# Varying a minibinder against a Lactobacillaceae immunity protein

The target was an immunity protein from Lactobacillaceae, or possibly one domain of it: MFGKKKEINVQDIISLLCDFILDTSITDRERRIAIMAKADLEANKYPVAILNKVIVSFQMEAMKSGLSTSASKLYDKIYPVLIASKPFGTNLGYIGMHSTYLD

The starting minibinder was: PLRRMRRIIRELKALLAAPLLDQKGADRVLADPVAGVKHYQALHKAGAPISPKTSDTFNDQMHEITLHAMRVDRAKEEMARLGLN

Co-folded model of the target and the binder:
Amino acid sequence: MFGKKKEINVQDIISLLCDFILDTSITDRERRIAIMAKADLEANKYPVAILNKVIVSFQMEAMKSGLSTSASKLYDKIYPVLIASKPFGTNLGYIGMHSTYLD
Amino acid sequence: PLRRMRRIIRELKALLAAPLLDQKGADRVLADPVAGVKHYQALHKAGAPISPKTSDTFNDQMHEITLHAMRVDRAKEEMARLGLN
């Protein structure tokens, strides 16, 4: 059956994204992903979909060019929040929610 | 010390050359994770049903591949710090 759904604390995520965006050690692509995700959260878009898009975007970056240490840490913080918030235990909702921010 | 360092370099180079693994039903699609992601995005865009089990399996594999890639990145940084590139 389902795991227990847990609500995403959107303000905590926005705060993490703000700190990440200001980090001088991240790549330009990582910064752009985070800026767009923050804007989507501030526009009250569905947080599960936004975290999913961030996670898939970082997965693609990791495969293509690698992640900065700060992006790896952000990934480690966001991934469990996404998992805890999805119904049915799926990480991405379905692969089809699956556009990335920079494709 | 020199023998240990050579072993670490050999293991890192093998990690960099191998497809990201995955032992749980890894298949040729998952040996090229970028192509795997695009394949599933195309299936969803076309309206093909993707079962929750298939979605969960793919998501778990992508997470493991990402963790592996991050581990490889840290190993590359350590090799560079030691001057072993």

Every structure and effect described here rests on a computer prediction, not a measurement.

## The target's loop from Gly89 to His98

The first trial paired Lys38Tyr in the binder's second helix with Pro52Thr in its third, and computed binding stayed about level. Tyr38 only grazed target Met60 and Lys64, while binder Val34 lost contact with that lysine. Where proline had no steady partner, Thr52 lay against target Gly89 and Thr90 and hydrogen-bonded to the latter's backbone. Neither mutation was kept.

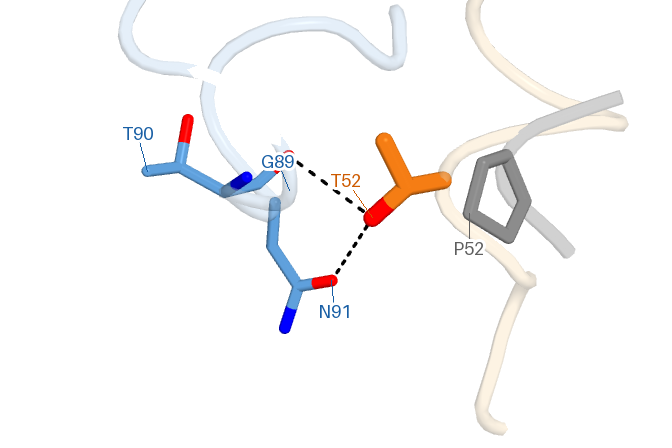
Pro52Thr, with the old side chain in gray, the new one in orange, and target Gly89, Thr90 and Asn91 in blue. In every panel, a dashed line is a polar contact in that particular model; the discussion ignores those that don't recur across predictions.

Asn59Met, in the third helix, was disfavored by the calculation. The asparagine had only brushed target Tyr79, Asn91, Leu92 and Ile95. With methionine, the binder could not be placed reliably, so the contacts offered no explanation.

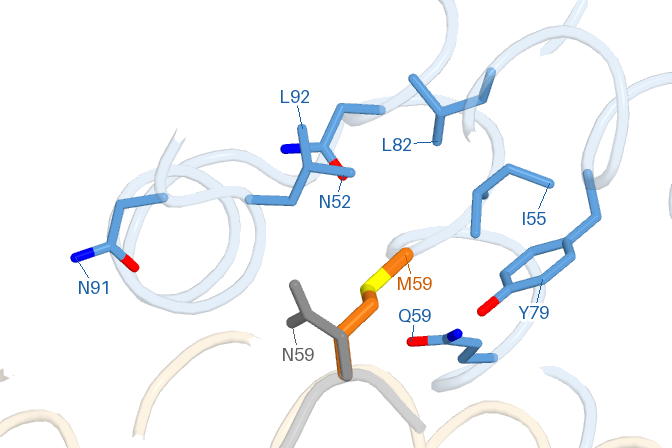
Asn59Met among target residues including Tyr79, Asn91 and Leu92.

Ser55Gln, one turn earlier, raised computed binding and gave the new working design. Serine had scarcely reached target Gly93 and Tyr94, whereas glutamine rested against target Asn91. The longer polar side chain probably bridged the gap to this loop more easily.

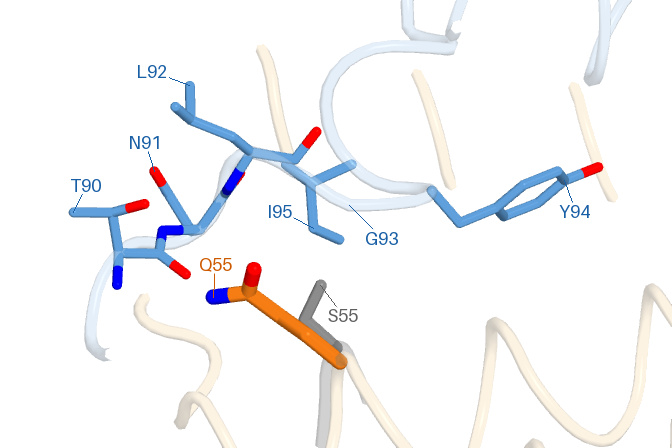
Ser55Gln beside the target stretch from Thr90 to Ile95.

Next came His44Glu in the second helix with Asp73Lys in the third, a pair predicted to bind far more tightly. His44 had skimmed target Gly96, but Glu44 hydrogen-bonded to both the backbone and side chain of target His98, a natural role for a carboxylate. Lys73 kept the aspartate's hydrogen bond to the backbone of target Leu67 and added packing against that residue and neighboring Gly66.

The binder also shifted, bringing its Tyr40 and Phe58 against target His98 and restoring a hydrogen bond from its Gln41 to that residue's backbone. Both mutations entered the working design, though this trial could not divide the credit.

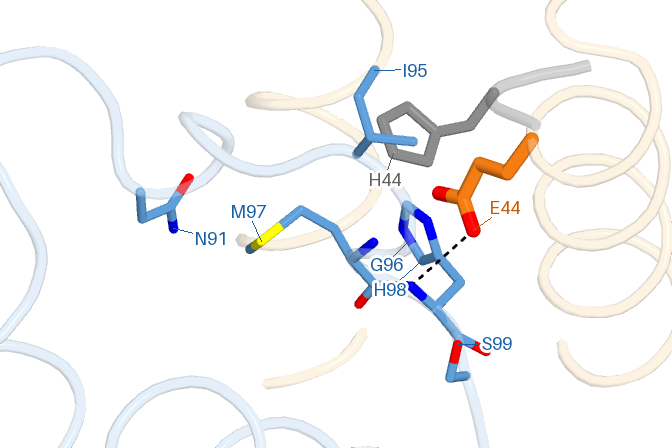
His44Glu with target Gly96, Met97, His98 and their neighbors.

## The target's helix around Met60 and Ala62

With Val37Ala in the second helix, computed binding went down. Alanine still touched target Met60, as valine had, but binder Tyr40, Gln41 and Phe58 lost their contacts with target His98. The bulkier valine may have propped the helix in a position that supported them.

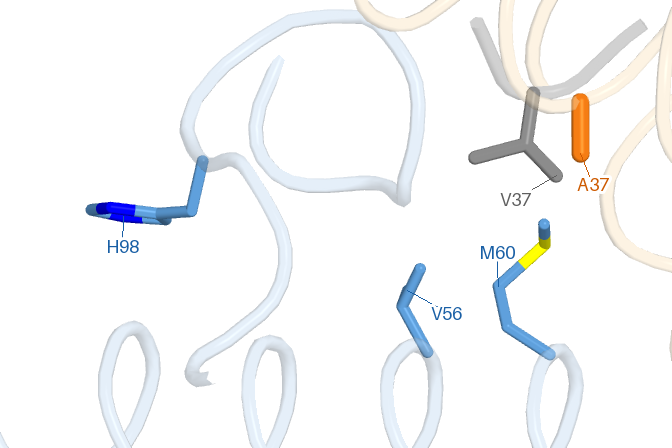
Val37Ala with target Val56, Met60 and His98.

Ala69Glu, in the third helix, was predicted to bind more weakly. Alanine had lightly touched target Met63. Glutamate pressed against target Ala62, and binder Asn59 lost a hydrogen bond to target His98. A charged group was probably a poor match for this nonpolar patch.

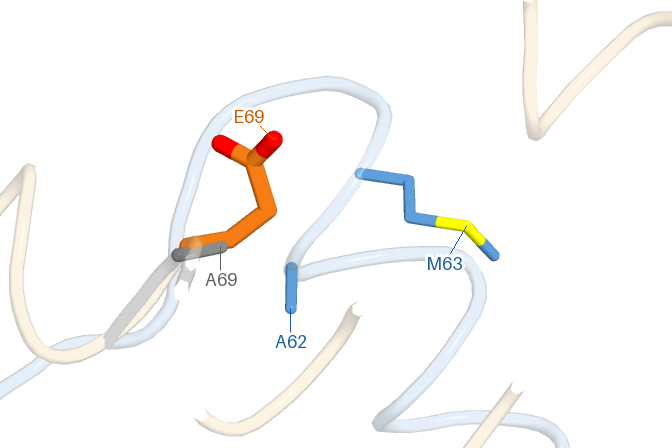
Ala69Glu opposite target Ala62 and Met63.

## The binder's third helix, facing target His98 and Gln59

Phe58Trp was strongly disfavored by the calculation. Phenylalanine had packed against target His98, while tryptophan made only a glancing contact with target Tyr94. The binder moved, and its Tyr40, Gln41 and Asn59 lost contacts with His98 too. The larger ring apparently did not fit the same space.

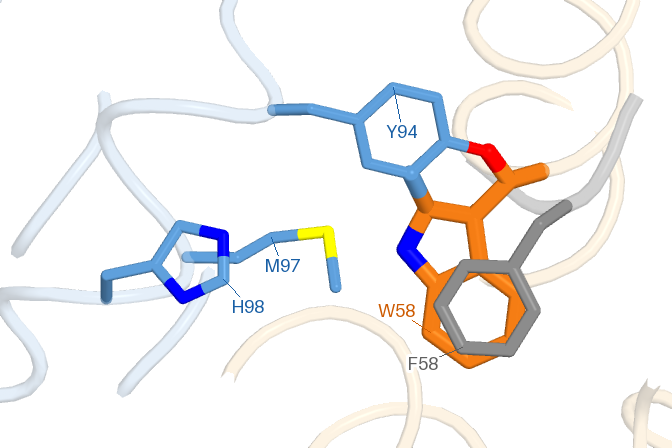
Phe58Trp near target Tyr94, Met97 and His98.

Combining Gln55Pro with Met62Leu made the design far less likely to bind, by the model. In the working design, Gln55 now lay against target His98 and Met62 against target Gln59, but the variant had no dependable placement to compare. Proline lacks the backbone hydrogen that helps hold a helix together, which made it a suspect, although this trial alone could not assign blame.

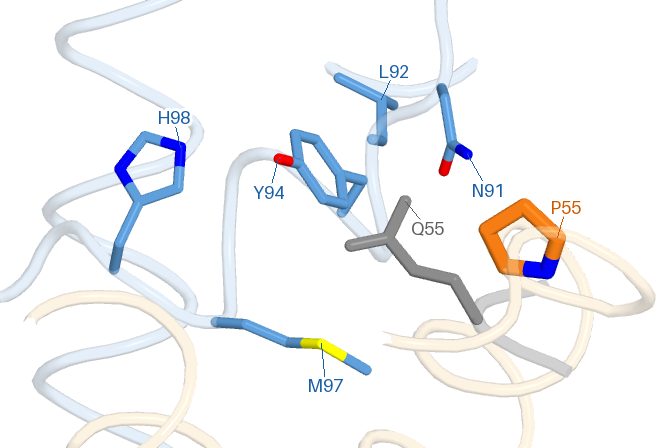
Gln55Pro with target residues including Asn91, Met97 and His98.

Gln55Ile lowered computed binding. Isoleucine traded the contact with target His98 for target Leu92 and Met97, and binder Glu44 lost its hydrogen bond to the His98 backbone. The new hydrophobic packing seemingly did not repay those losses.

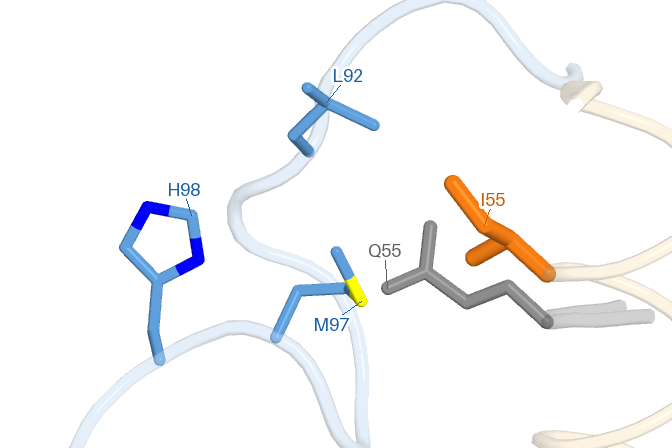
Gln55Ile beside target Leu92, Met97 and His98.

Met62Leu on its own was favored by the calculation and joined the working design. Both side chains sat against target Gln59, so the contacts did not explain the gain, though leucine's lower flexibility may have helped. The result also pointed to proline as the trouble in the earlier pair.

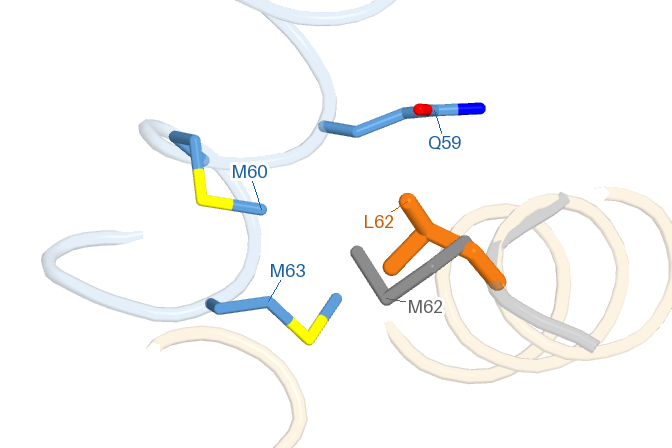
Met62Leu facing target Gln59, Met60 and Met63.

## The binder's second helix, facing target Gly96 to His98

Glu44Lys sent computed binding sharply down. Glutamate had nestled against target Gly96, Met97 and His98, hydrogen-bonding to the histidine's backbone and side chain. Lysine, whose charged amine cannot accept hydrogen bonds, found no stable partner. New packing by binder Leu62 and Ala69 on the target's helix did not compensate.

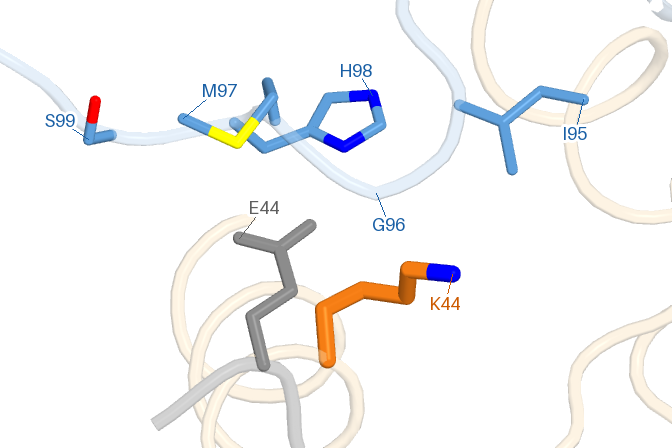
Glu44Lys alongside the target stretch from Ile95 to Ser99.

Glu44Tyr was predicted to bind far more weakly. In place of glutamate's hydrogen bonds, tyrosine offered only a faint contact with target Met97, and binder Tyr40 and Asn59 lost their hold on target His98. Since tyrosine is neutral, added positive charge could not be the whole problem at this position.

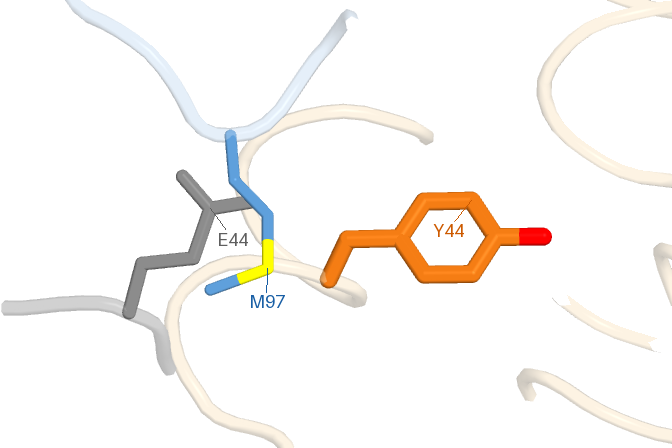
Glu44Tyr near target Met97, with the old binder laid onto the new pose.

One turn away, Gln41Tyr was heavily disfavored. Glutamine had hydrogen-bonded to the backbone of target His98, whereas tyrosine settled against target Gly96 in a shifted pose. Binder Glu44 lost its own bond to that backbone, and binder Tyr40 came away from the histidine. A slim amide seemed to suit this site better than a bulky ring.

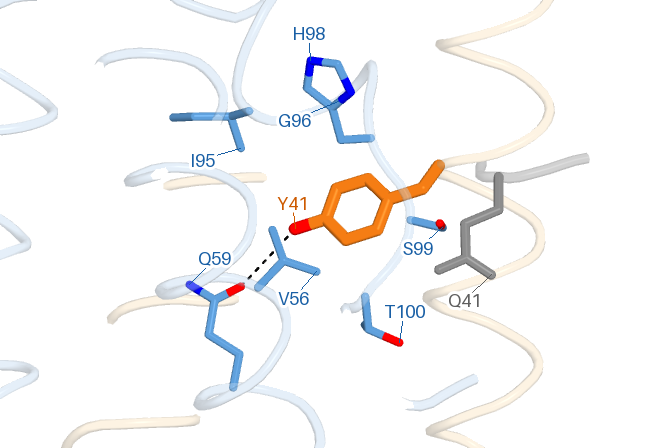
Gln41Tyr among target residues including Gly96, His98 and Ser99.

Glu44Trp made binding much less likely, by the model. Tryptophan held no steady contact with the target, and binder Tyr40 and Asn59 again lost their contacts with target His98. Taken together, the substitutions at position 44 suggested that the loop needed a compact hydrogen-bond acceptor, probably a negatively charged one.

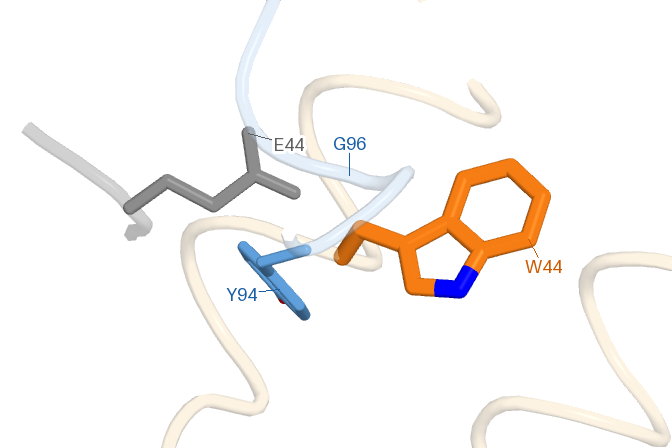
Glu44Trp near target Tyr94 and Gly96, with the old binder superimposed on the new pose.

## The target's surface from Met63 to Tyr79

Met70Arg and Arg74Glu, made together in the third helix, reduced computed binding. Arg70 kept methionine's packing against target Leu67 and Ser72, adding a hydrogen bond to the serine and a salt bridge to target Asp76. Glu74, however, gave up arginine's hydrogen bonds to target Thr69, Ser72 and the Leu67 backbone. That loss may have outweighed the new bonds, but neither mutation was tried alone.

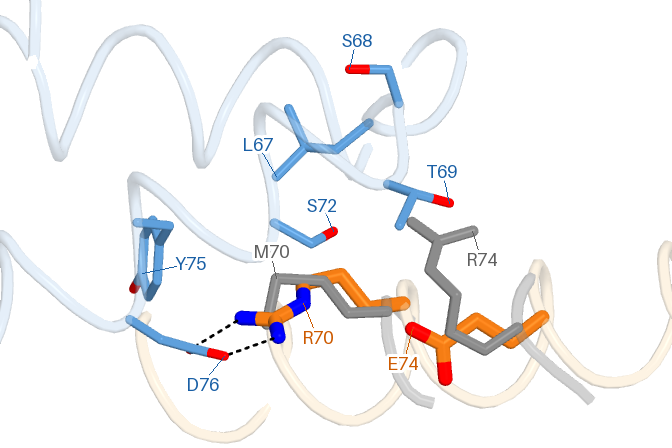
Met70Arg and Arg74Glu with target residues including Leu67, Thr69, Ser72 and Asp76.

Pro33Ala, in the second helix, was predicted to bind far more tightly and was carried into the working design. Like proline, alanine touched target Met63. Binder Leu30 and Leu62 now closed around that methionine as well, and binder Ala69 met target Ala62, while binder Val34, Lys73 and Arg74 each shed some packing. Removing the rigid proline ring may have let the helix settle more snugly on this hydrophobic patch.

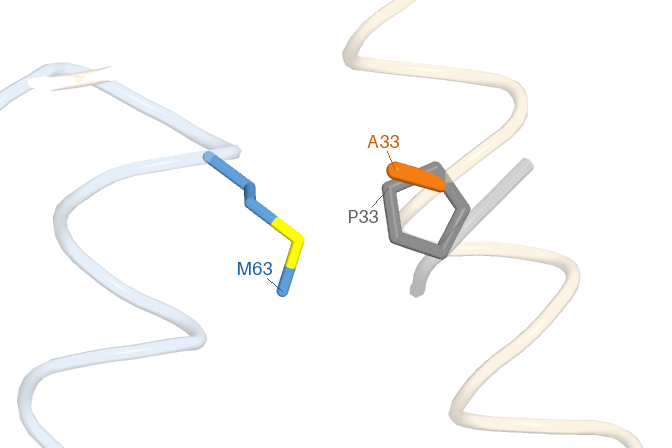
Pro33Ala next to target Met63.

With Val34His in the second helix and His63Met in the third, computed binding fell steeply. His34 kept valine's contacts with target Met63 and Lys64. The binder's new methionine lost histidine's hydrogen bond to target Tyr75 and lay against target Ile55, Tyr79 and Leu92. The pose shifted, and binder Tyr40 and Gln41 lost contacts with target His98. The Tyr75 bond may have helped align the binder, though either mutation could have been responsible.

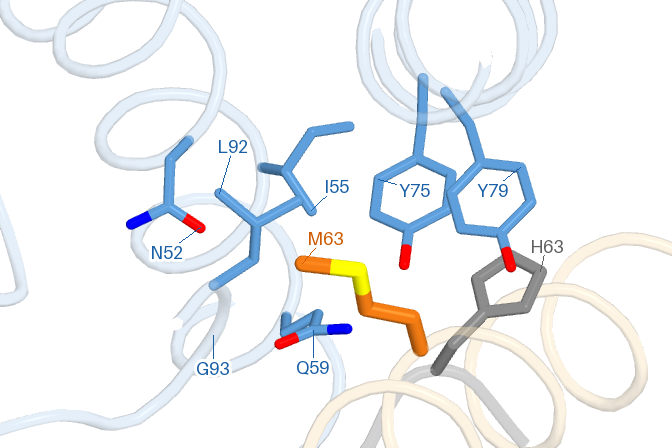
His63Met among target residues including Ile55, Tyr75, Tyr79 and Leu92.

## Beside the side chain of target His98

Tyr40Ser, in the second helix, left computed binding essentially unchanged and was not kept. Serine still touched target His98 and added a hydrogen bond to it, which perhaps offset the loss of the aromatic ring.

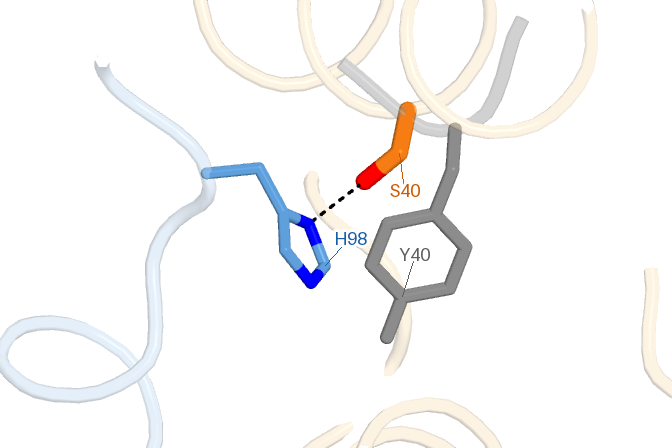
Tyr40Ser beside target His98.

## The whole interface

The best design overall carried Pro33Ala, His44Glu, Ser55Gln, Met62Leu and Asp73Lys. It had a confidently modelled interface and was predicted to bind far more tightly than the start.

Its sequence was: PLRRMRRIIRELKALLAAPLLDQKGADRVLADAVAGVKHYQALEKAGAPISPKTQDTFNDQLHEITLHAMRVKRAKEEMARLGLN

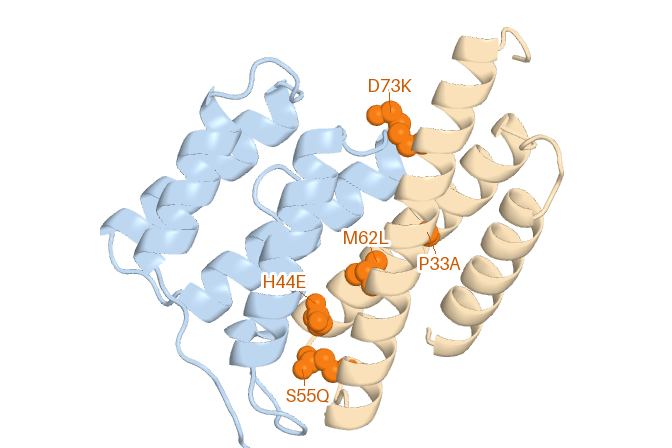
The final complex, with the target in pale blue, the binder in pale orange, and side chains that differ from the start as orange spheres.

The predictions favored a binder that held the target's His98 loop and its Met60 to Met63 patch at once. At the loop, that meant polar side chains with reach (binder Gln41, Glu44 and Gln55) and a ring the size of binder Phe58, while position 40 accepted tyrosine or serine. At the patch, it meant modest nonpolar side chains: binder Leu30, Ala33, Val37, Leu62 and Ala69. Hydrogen bonds from binder His63 to target Tyr75, and from binder positions 73 and 74 around target Leu67, also looked useful, though the evidence came only from paired mutations.

The predictions argued against proline at binder position 33 and probably 55, lysine or aromatic rings at 44, tyrosine at 41 and tryptophan at 58. They also disfavored shrinking Val37, placing glutamate at 69, and the hydrophobic replacements tried at 55 and 59. Most disfavored variants disturbed contacts with target His98, sometimes from far across the interface, and new contacts elsewhere did not make up for it.